# Reshaping a nanobody against a DUF5655 protein

The target was a DUF5655 domain-containing protein from Bacillota, possibly a single domain of it. All structures and binding effects described here were computed, not measured.

Target sequence: MSERDNKLNIIEQFKILIKSIDKYDRHYYYLDLKNKKKPALIVMQLSHTGNGYINGSYVNTSAYKTTKAGDINIKNLTDAEIIQLIDEAIHNLT

Starting nanobody: EVQVVESGGGLVQPGGSLRLSCAASGFSNSTRLIALGWYRQAPGNQHERVAIINRDGVQIYPDSVKGRFTISRDNAKNTGYLQMNSLKSEDTAVYYCAAFYRDPLLRPYWGQGTQVTVSS

Folding the sequences together gives this model.
């Protein structure tokens, strides 16, 4: 099982999230928000190498290095970190 | 404080079955268990994820155990179970339960482990 496949399995346990795939086979996960026209992008650009990002706008990023845009690279995160960050983002938005 | 305690390990012959239990305790009603997981480690190997179940009952398994192992949870008791059927010598390991908690420190809570030995 590839590094990306391991991450997909973890992320897709969150059935409330809606998946999208771009033309470069990168995976995105959105939370549909009541009374909003645009869903919240939670996980973005998850590529076959296992690079991908959790949107830092919805979680506490103080314990993590962030990109210029404020997002957390998930490539080297543990199962626990991915699960807990996604749960935090969903909790904060609902 | 959250505590995680495994039980149910032991010695079993190939083809046999074991049921492991994982009790998570020591939290208030405002604290919720996001997921329970089972990991295993044989001597000289890294931890391998064996099963995870989230609070909605969604389960994941690696191919090595799919169809033989079943994770379940009792939300009322905050207890998880791993039913292990058709055991093979390759399943010999220490099995660890992990409780994934909504926790500001973003850490799992691990039990001390329970030995499973599959031997003729």
């Amino acid at each position: 099982m590839s590094e990306r496949d391991n991450k997909l399995n973890i992320i897709e346990q969150f059935k409330i999230l809606i998946k999208s795939i771009d033309k470069y086979d990168r995976h995105y996960y959105y939370l549909d928000l009541k009374n909003k026209k645009k869903p919240a992008l939670i996980v973005m650009q998850l590529s076959h190498t296992g690079n991908g990002y959790i949107n830092g706008s919805y979680v506490n990023t103080s314990a993590y290095k962030t990109t210029k845009a404020g997002d957390i690279n998930i490539k080297n995160l543990t199962d626990a970190e991915i699960i807990q960050l996604i749960d935090e983002a969903i909790h904060n938005l609902t | 404080e959250v505590q995680v305690v495994e039980s149910g390990g032991g010695l079993v012959q190939p083809g046999g079955s074991l049921r492991l239990s994982c009790a998570a305790s020591g939290f208030s009603n405002s604290t919720r268990l996001i997921a329970l997981g089972w990991y295993r480690q044989a001597p000289g190997n890294q931890h391998e994820r064996v099963a995870i179940i989230n609070r909605d009952g969604v389960q994941i398994y690696p191919d090595s155990v799919k169809g033989r192992f079943t994770i379940s949870r009792d939300n009322a008791k905050n207890t998880g179970y791993l039913q292990m059927n058709s055991l093979k010598s390759e399943d010999t390991a220490v099995y660890y339960c992990a409780a994934f908690y909504r926790d500001p420190l973003l850490r799992p809570y691990w039990g001390q482990g329970t030995q499973v030995t599959v031997s003729s």

Numbering runs sequentially along each chain, without an antibody scheme. The nanobody lay across two largely helical stretches of the target, around N9 to K15 and D79 to H91. CDR2 covered the first, with N54, V58 and I60 gathered around target Q13. On the second, binder I34 and F100 rested against target I83, while binder R55 and R102 formed salt bridges with target D87. The framework joined in through Y39 and R49, both engaging target D79.

Each variant was compared with the baseline, meaning the best design up to that point.

## 1. I34->G/R107->K

In CDR1, I34 lay against target I83, Q84 and D87, while R107 in CDR3 made a backbone hydrogen bond to target Q84. Computed binding went down, and the swaps were dropped. The variant could not be placed reliably, though glycine plausibly removed useful hydrophobic cover from the helix.

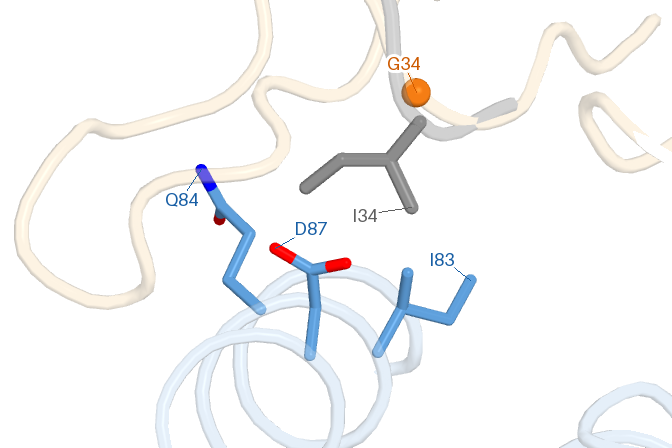
I34->G laid onto the baseline pose near target I83, Q84 and D87, with the old side chain gray, the new residue orange and target residues blue. Only one of the repeated predictions is pictured each time, with dashes for its possible hydrogen bonds; the text counts only contacts that most of the models share.

## 2. N54->H/V58->L

Both CDR2 residues touched and hydrogen-bonded to target Q13, and V58 also reached target K15. The predicted effect was negative, so the starting design stayed. No dependable binding geometry emerged. The larger side chains may have crowded the loop, but their effects could not be separated.

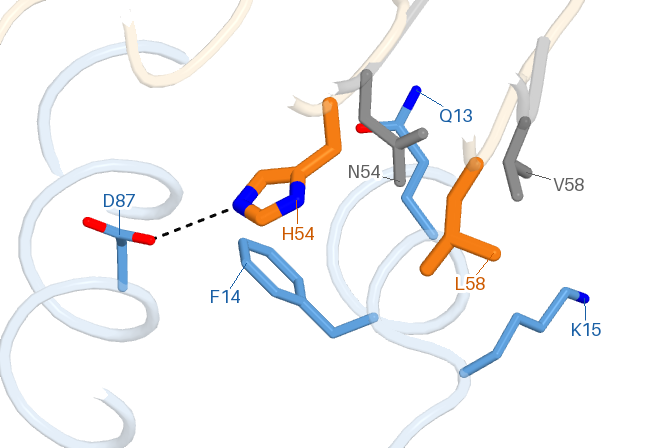
N54->H/V58->L beside target Q13, F14, K15 and D87.

## 3. N54->I/R55->Y

In CDR2, N54 hydrogen-bonded to the backbone of target Q13, and R55 paired with target D87. The modelled interface improved greatly, and this variant became the baseline.

I54 nestled among target I10, Q13, F14 and I83, with a backbone hydrogen bond to Q13. Y55 leaned on target F14 and hydrogen-bonded to D87. Binder R49 and I52 gained hydrogen bonds to target N6 and Q13 respectively, although binder V58 loosened its packing. The pair probably helped by covering a hydrophobic patch between the helices while keeping a polar partner for the aspartate.

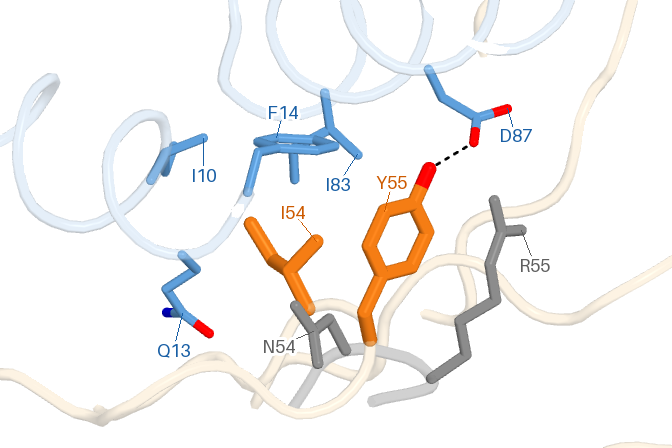
N54->I/R55->Y with target I10, Q13, F14, I83 and D87.

## 4. Q59->T/L106->V

Q59 in CDR2 hydrogen-bonded to target Q13, and L106 in CDR3 contacted target Y64, Q84 and L85. Computed binding went up, and both swaps were carried forward.

T59 only grazed target Q13, while V106 settled against target A80, E81 and Q84. Binder F100 reached target D79, the backbone bond to target Q84 passed from binder Y101 to D103, and binder P108 eased off target A80. The shorter valine may have let CDR3 seat better along the helix, though neither swap was tested alone.

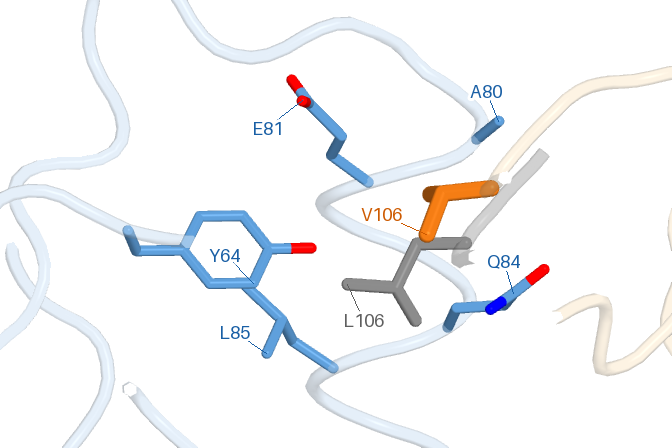
L106->V with target Y64, A80, E81, Q84 and L85.

## 5. I34->E/V106->R

Binder I34 touched target I83 and D87, and binder V106 sat against target A80, E81 and Q84. The modelled interface deteriorated sharply, and the baseline stood. Without a trustworthy pose the cause was uncertain, but glutamate could have been repelled by target D87, and arginine may have been too long for valine's seat.

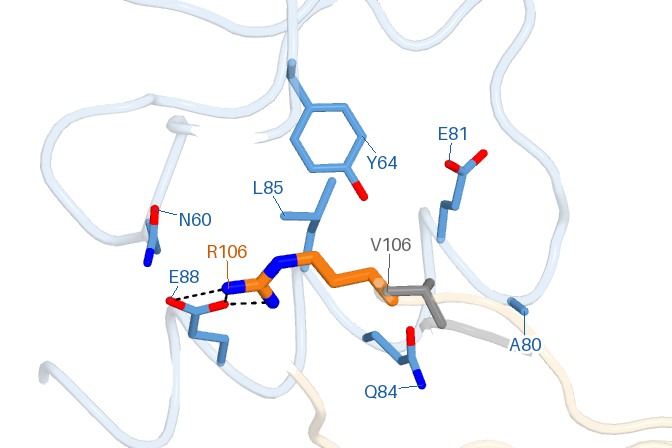
V106->R near target Y64, A80, E81, Q84, L85 and E88.

## 6. I54->Y/T59->P

In CDR2, I54 filled the space among target I10, Q13, F14 and I83, whereas T59 only brushed Q13. Computed binding went down steeply, and neither swap was kept.

Y54 held on to target Q13 and F14 but lost I10 and I83. It hydrogen-bonded to target D87, while binder Y55 lost that bond. The ring seemed a poor fit between the helices, and proline may also have strained the backbone.

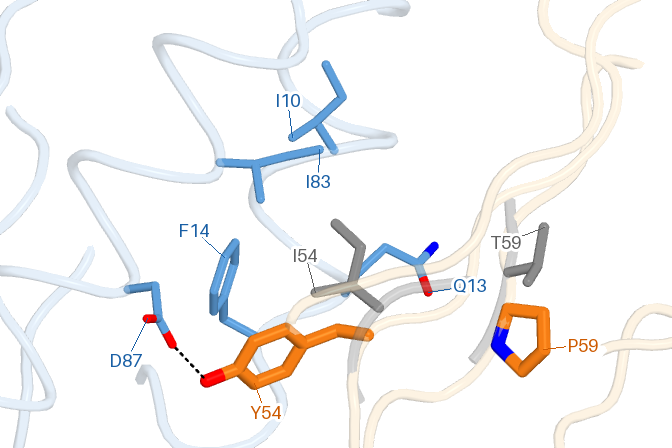
I54->Y/T59->P with target I10, Q13, F14, I83 and D87.

## 7. Y55->F/Y101->V

Binder Y55 touched target F14 and hydrogen-bonded to D87, while Y101 in CDR3 skimmed target Q84. The predicted effect was about neutral, leaving the baseline in place.

F55 kept the contact with target F14 without the hydrogen bond. Binder V101 and R107 gained backbone bonds to target Q84, and binder I34 and A35 added packing. Either the hydroxyl at 55 mattered little or these gains offset its loss.

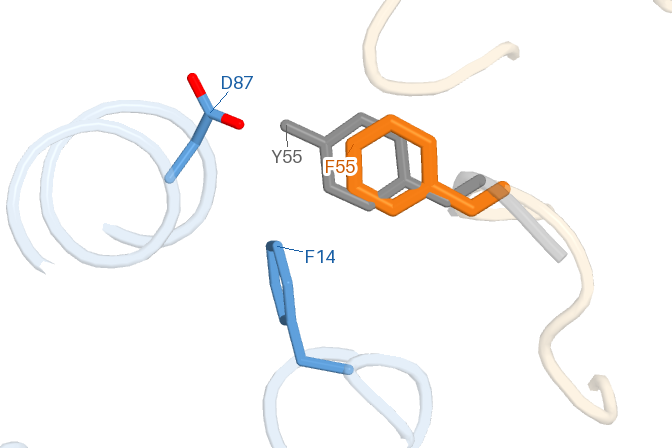
Y55->F beside target F14 and D87.

## 8. Y101->S/R107->T

These CDR3 residues made only glancing contacts, Y101 with target Q84 and R107 with target A80 and Q84. The modelled interface deteriorated, and the pair was discarded. S101 remained marginal and T107 had no consistent partner, so the contacts did little to explain the loss.

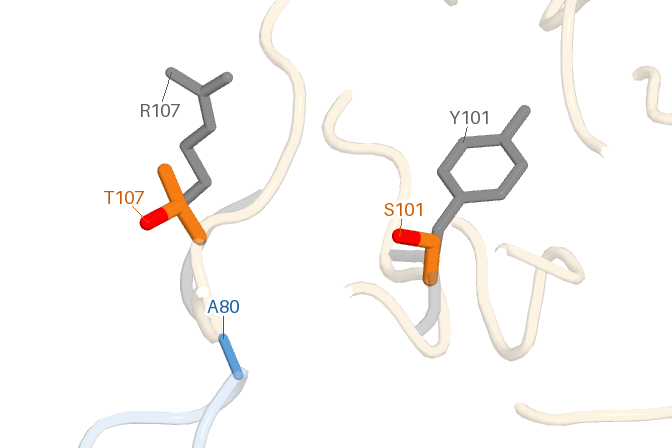
Y101->S/R107->T near target A80.

## 9. I52->T/I60->L

In CDR2, I52 made a backbone hydrogen bond to target Q13, and I60 made one to target N9 while lying against N9 and E12. The predicted effect was strongly negative, and the baseline was retained.

T52 still hydrogen-bonded to target Q13, but L60 kept only its packing against target N9. Binder R49 and P62 lost packing against target D79 and M1 respectively. Losing the backbone bonds may have loosened this edge of the interface.

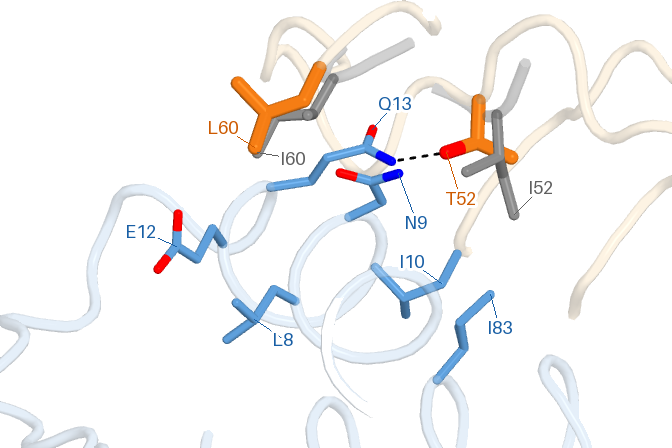
I52->T/I60->L with target N9, I10, E12 and Q13.

## 10. D56->E/R102->Y

D56 in CDR2 formed a salt bridge with target K15, and R102 in CDR3 formed one with target D87 while touching H91. Computed binding was essentially unchanged, and the swaps were not adopted.

E56 found no steady partner, and Y102 lay against target Q84 and E88. Binder I54 lost some contacts, but fresh packing, including binder R32 against target H91, perhaps compensated. Neither salt bridge appeared indispensable here.

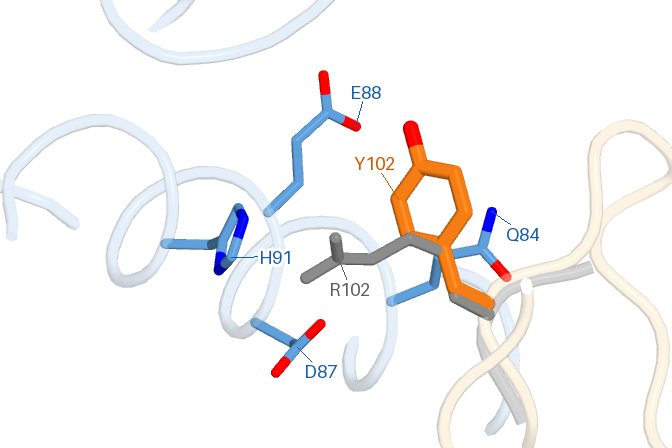
R102->Y with target Q84, D87, E88 and H91.

## 11. I60->N/D103->G

Binder I60 rested on target N9 and E12 with a backbone bond to N9, and D103 in CDR3 made a backbone bond to target Q84. The predicted effect was positive, giving a new baseline.

Binder N60 kept the backbone bond and shed the packing, while G103 scarcely reached target Q84. Hydrogen bonds appeared from binder R49, T59 and Y101 to target N6, Q13 and Q84 respectively. Asparagine may have suited this polar edge, or glycine may have let CDR3 relax.

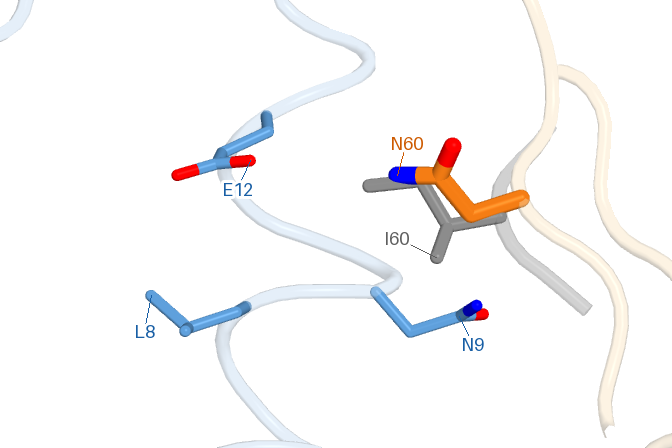
I60->N beside target L8, N9 and E12.

## 12. I52->N/R102->Y

Binder I52 had its backbone bond to target Q13, and binder R102 engaged target D87 and H91. Computed binding went far down, and the variant was set aside with its pose unresolved. Since R102->Y had been tolerated in variant 10, albeit in different company, suspicion fell on position 52, where isoleucine may have braced CDR2.

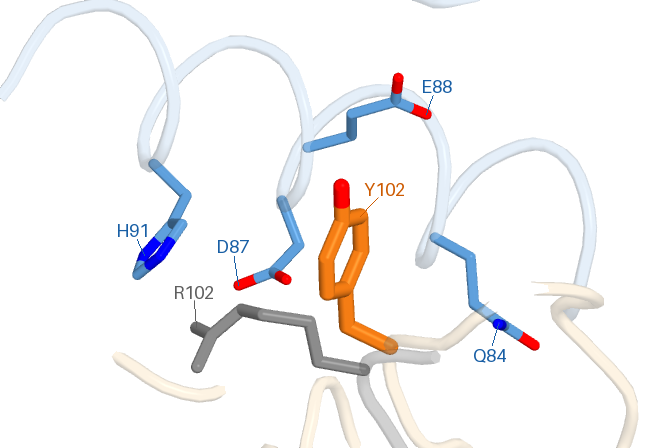
R102->Y laid onto the baseline pose near target Q84, D87, E88 and H91.

## 13. I34->L/P108->E

Binder I34 covered target I83, Q84 and D87, while P108 in CDR3 just reached target A80. The modelled interface deteriorated, so the baseline held.

L34 lost target Q84, and E108 pressed against target A80. Binder R49 and Y101 lost their recently gained hydrogen bonds, and binder R102 left target H91. Altered branching at 34 or the loss of proline's rigidity could have shifted the loops.

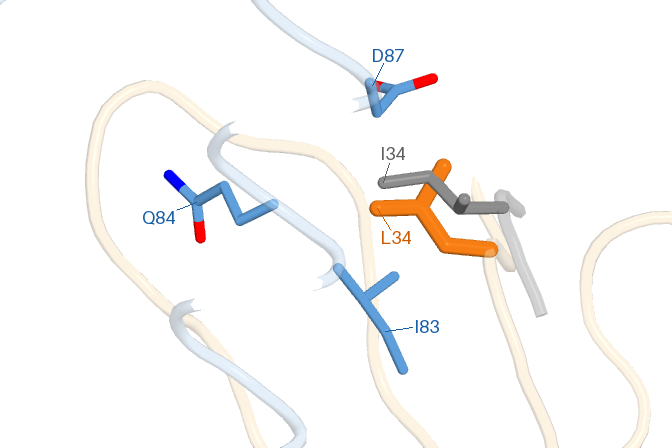
I34->L with target I83, Q84 and D87.

## 14. Y101->K/P108->E

In CDR3, Y101 made a backbone bond to target Q84, and P108 lightly touched target A80. Computed binding went down, and both swaps were rejected.

K101 had no lasting contact. E108 again met target A80, while binder F100 and R102 lost packing against target D79 and H91 respectively. A glutamate near the acidic target D79 and E81 was plausibly unfavorable.

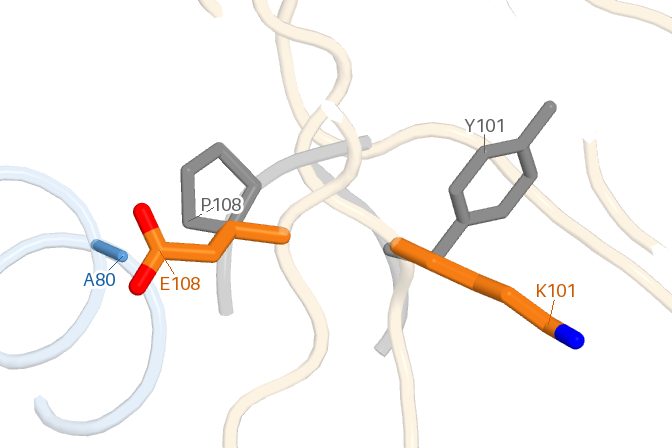
Y101->K/P108->E near target A80.

## 15. I34->L/V58->S

Binder I34 sat on target I83, Q84 and D87, and V58 in CDR2 grazed target Q13 and K15. The predicted effect was large and negative, and the baseline remained. No reliable pose was available to explain it. The drop exceeded that of variant 13, which shared I34->L, hinting that valine at 58 mattered despite its light contacts.

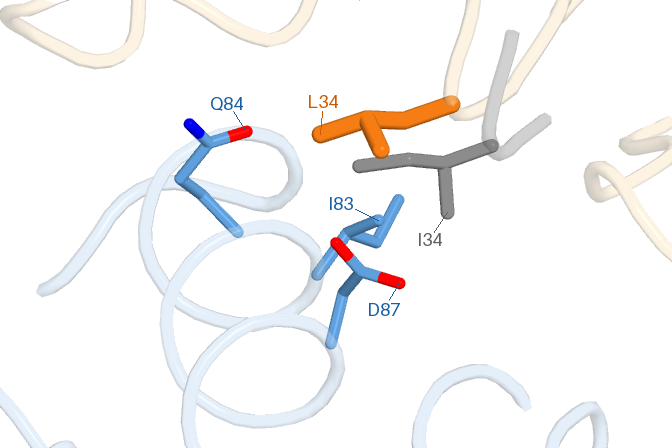
I34->L beside target I83, Q84 and D87.

## 16. V58->S/P108->E

Both binder residues were peripheral, V58 beside target Q13 and K15 and P108 beside target A80. The modelled interface deteriorated severely, and neither swap was retained.

S58 contacted target K15 and E108 contacted target A80. Despite some new packing elsewhere, binder I54 lost target I10, and binder Y55 lost both its contact with target F14 and its bond to D87. Valine may have helped hold CDR2 over the hydrophobic patch.

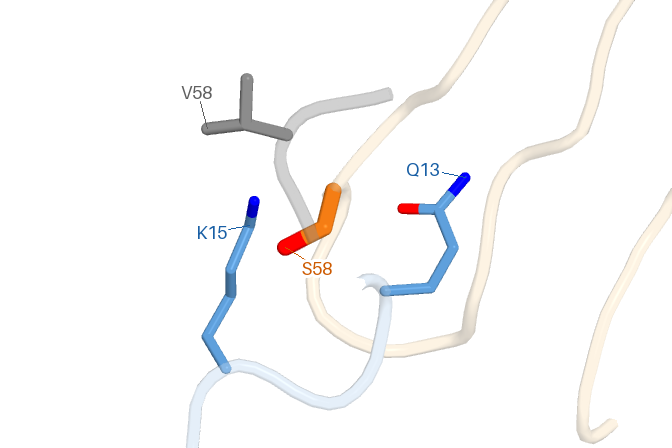
V58->S with target Q13 and K15.

## The final design

The best design was variant 11, carrying N54->I/R55->Y/Q59->T/I60->N/D103->G/L106->V. Its computed binding was far above that of the start, and its interface was predicted with confidence.

Final sequence: EVQVVESGGGLVQPGGSLRLSCAASGFSNSTRLIALGWYRQAPGNQHERVAIIIYDGVTNYPDSVKGRFTISRDNAKNTGYLQMNSLKSEDTAVYYCAAFYRGPLVRPYWGQGTQVTVSS

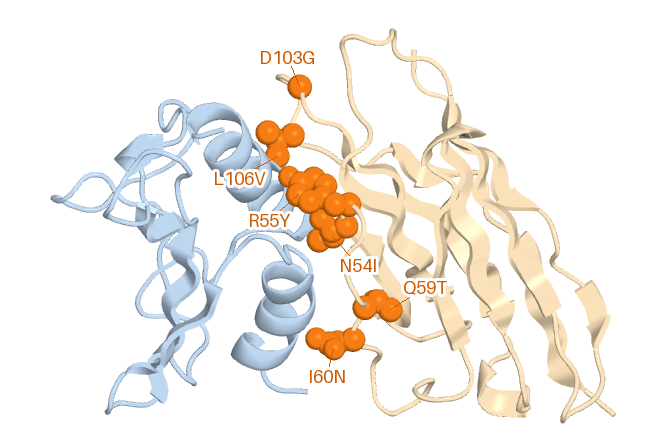
The whole final complex, with the target pale blue, the binder pale orange and side chains that differ from the start as orange spheres.

## What this target wants

The predictions favored hydrophobic cover over target I10, F14 and I83, surrounded by hydrogen bonds. On the binder, that meant isoleucine at 34 and 54, an aromatic ring at 55, and F100 and a compact V106 against the helix around target A80. Binder Y39 and R49, never varied, supplied polar partners for target D79, while binder Y55 and R102 served target D87 but appeared replaceable. Backbone bonds tied CDR2 to target N9 and Q13, and CDR3 to target Q84, with the small residues T59, N60 and G103 fitting that arrangement.

Because swaps came in pairs, individual preferences remain inferences. The predictions disfavored variants that replaced binder I34, even with leucine, or put rings at 54, polar residues at 52, arginine at 106 or glutamate at 108. They also favored keeping binder V58 and R107 and avoiding serine or lysine at 101, which suggested that side chains making little contact can still shape the loops that meet the target.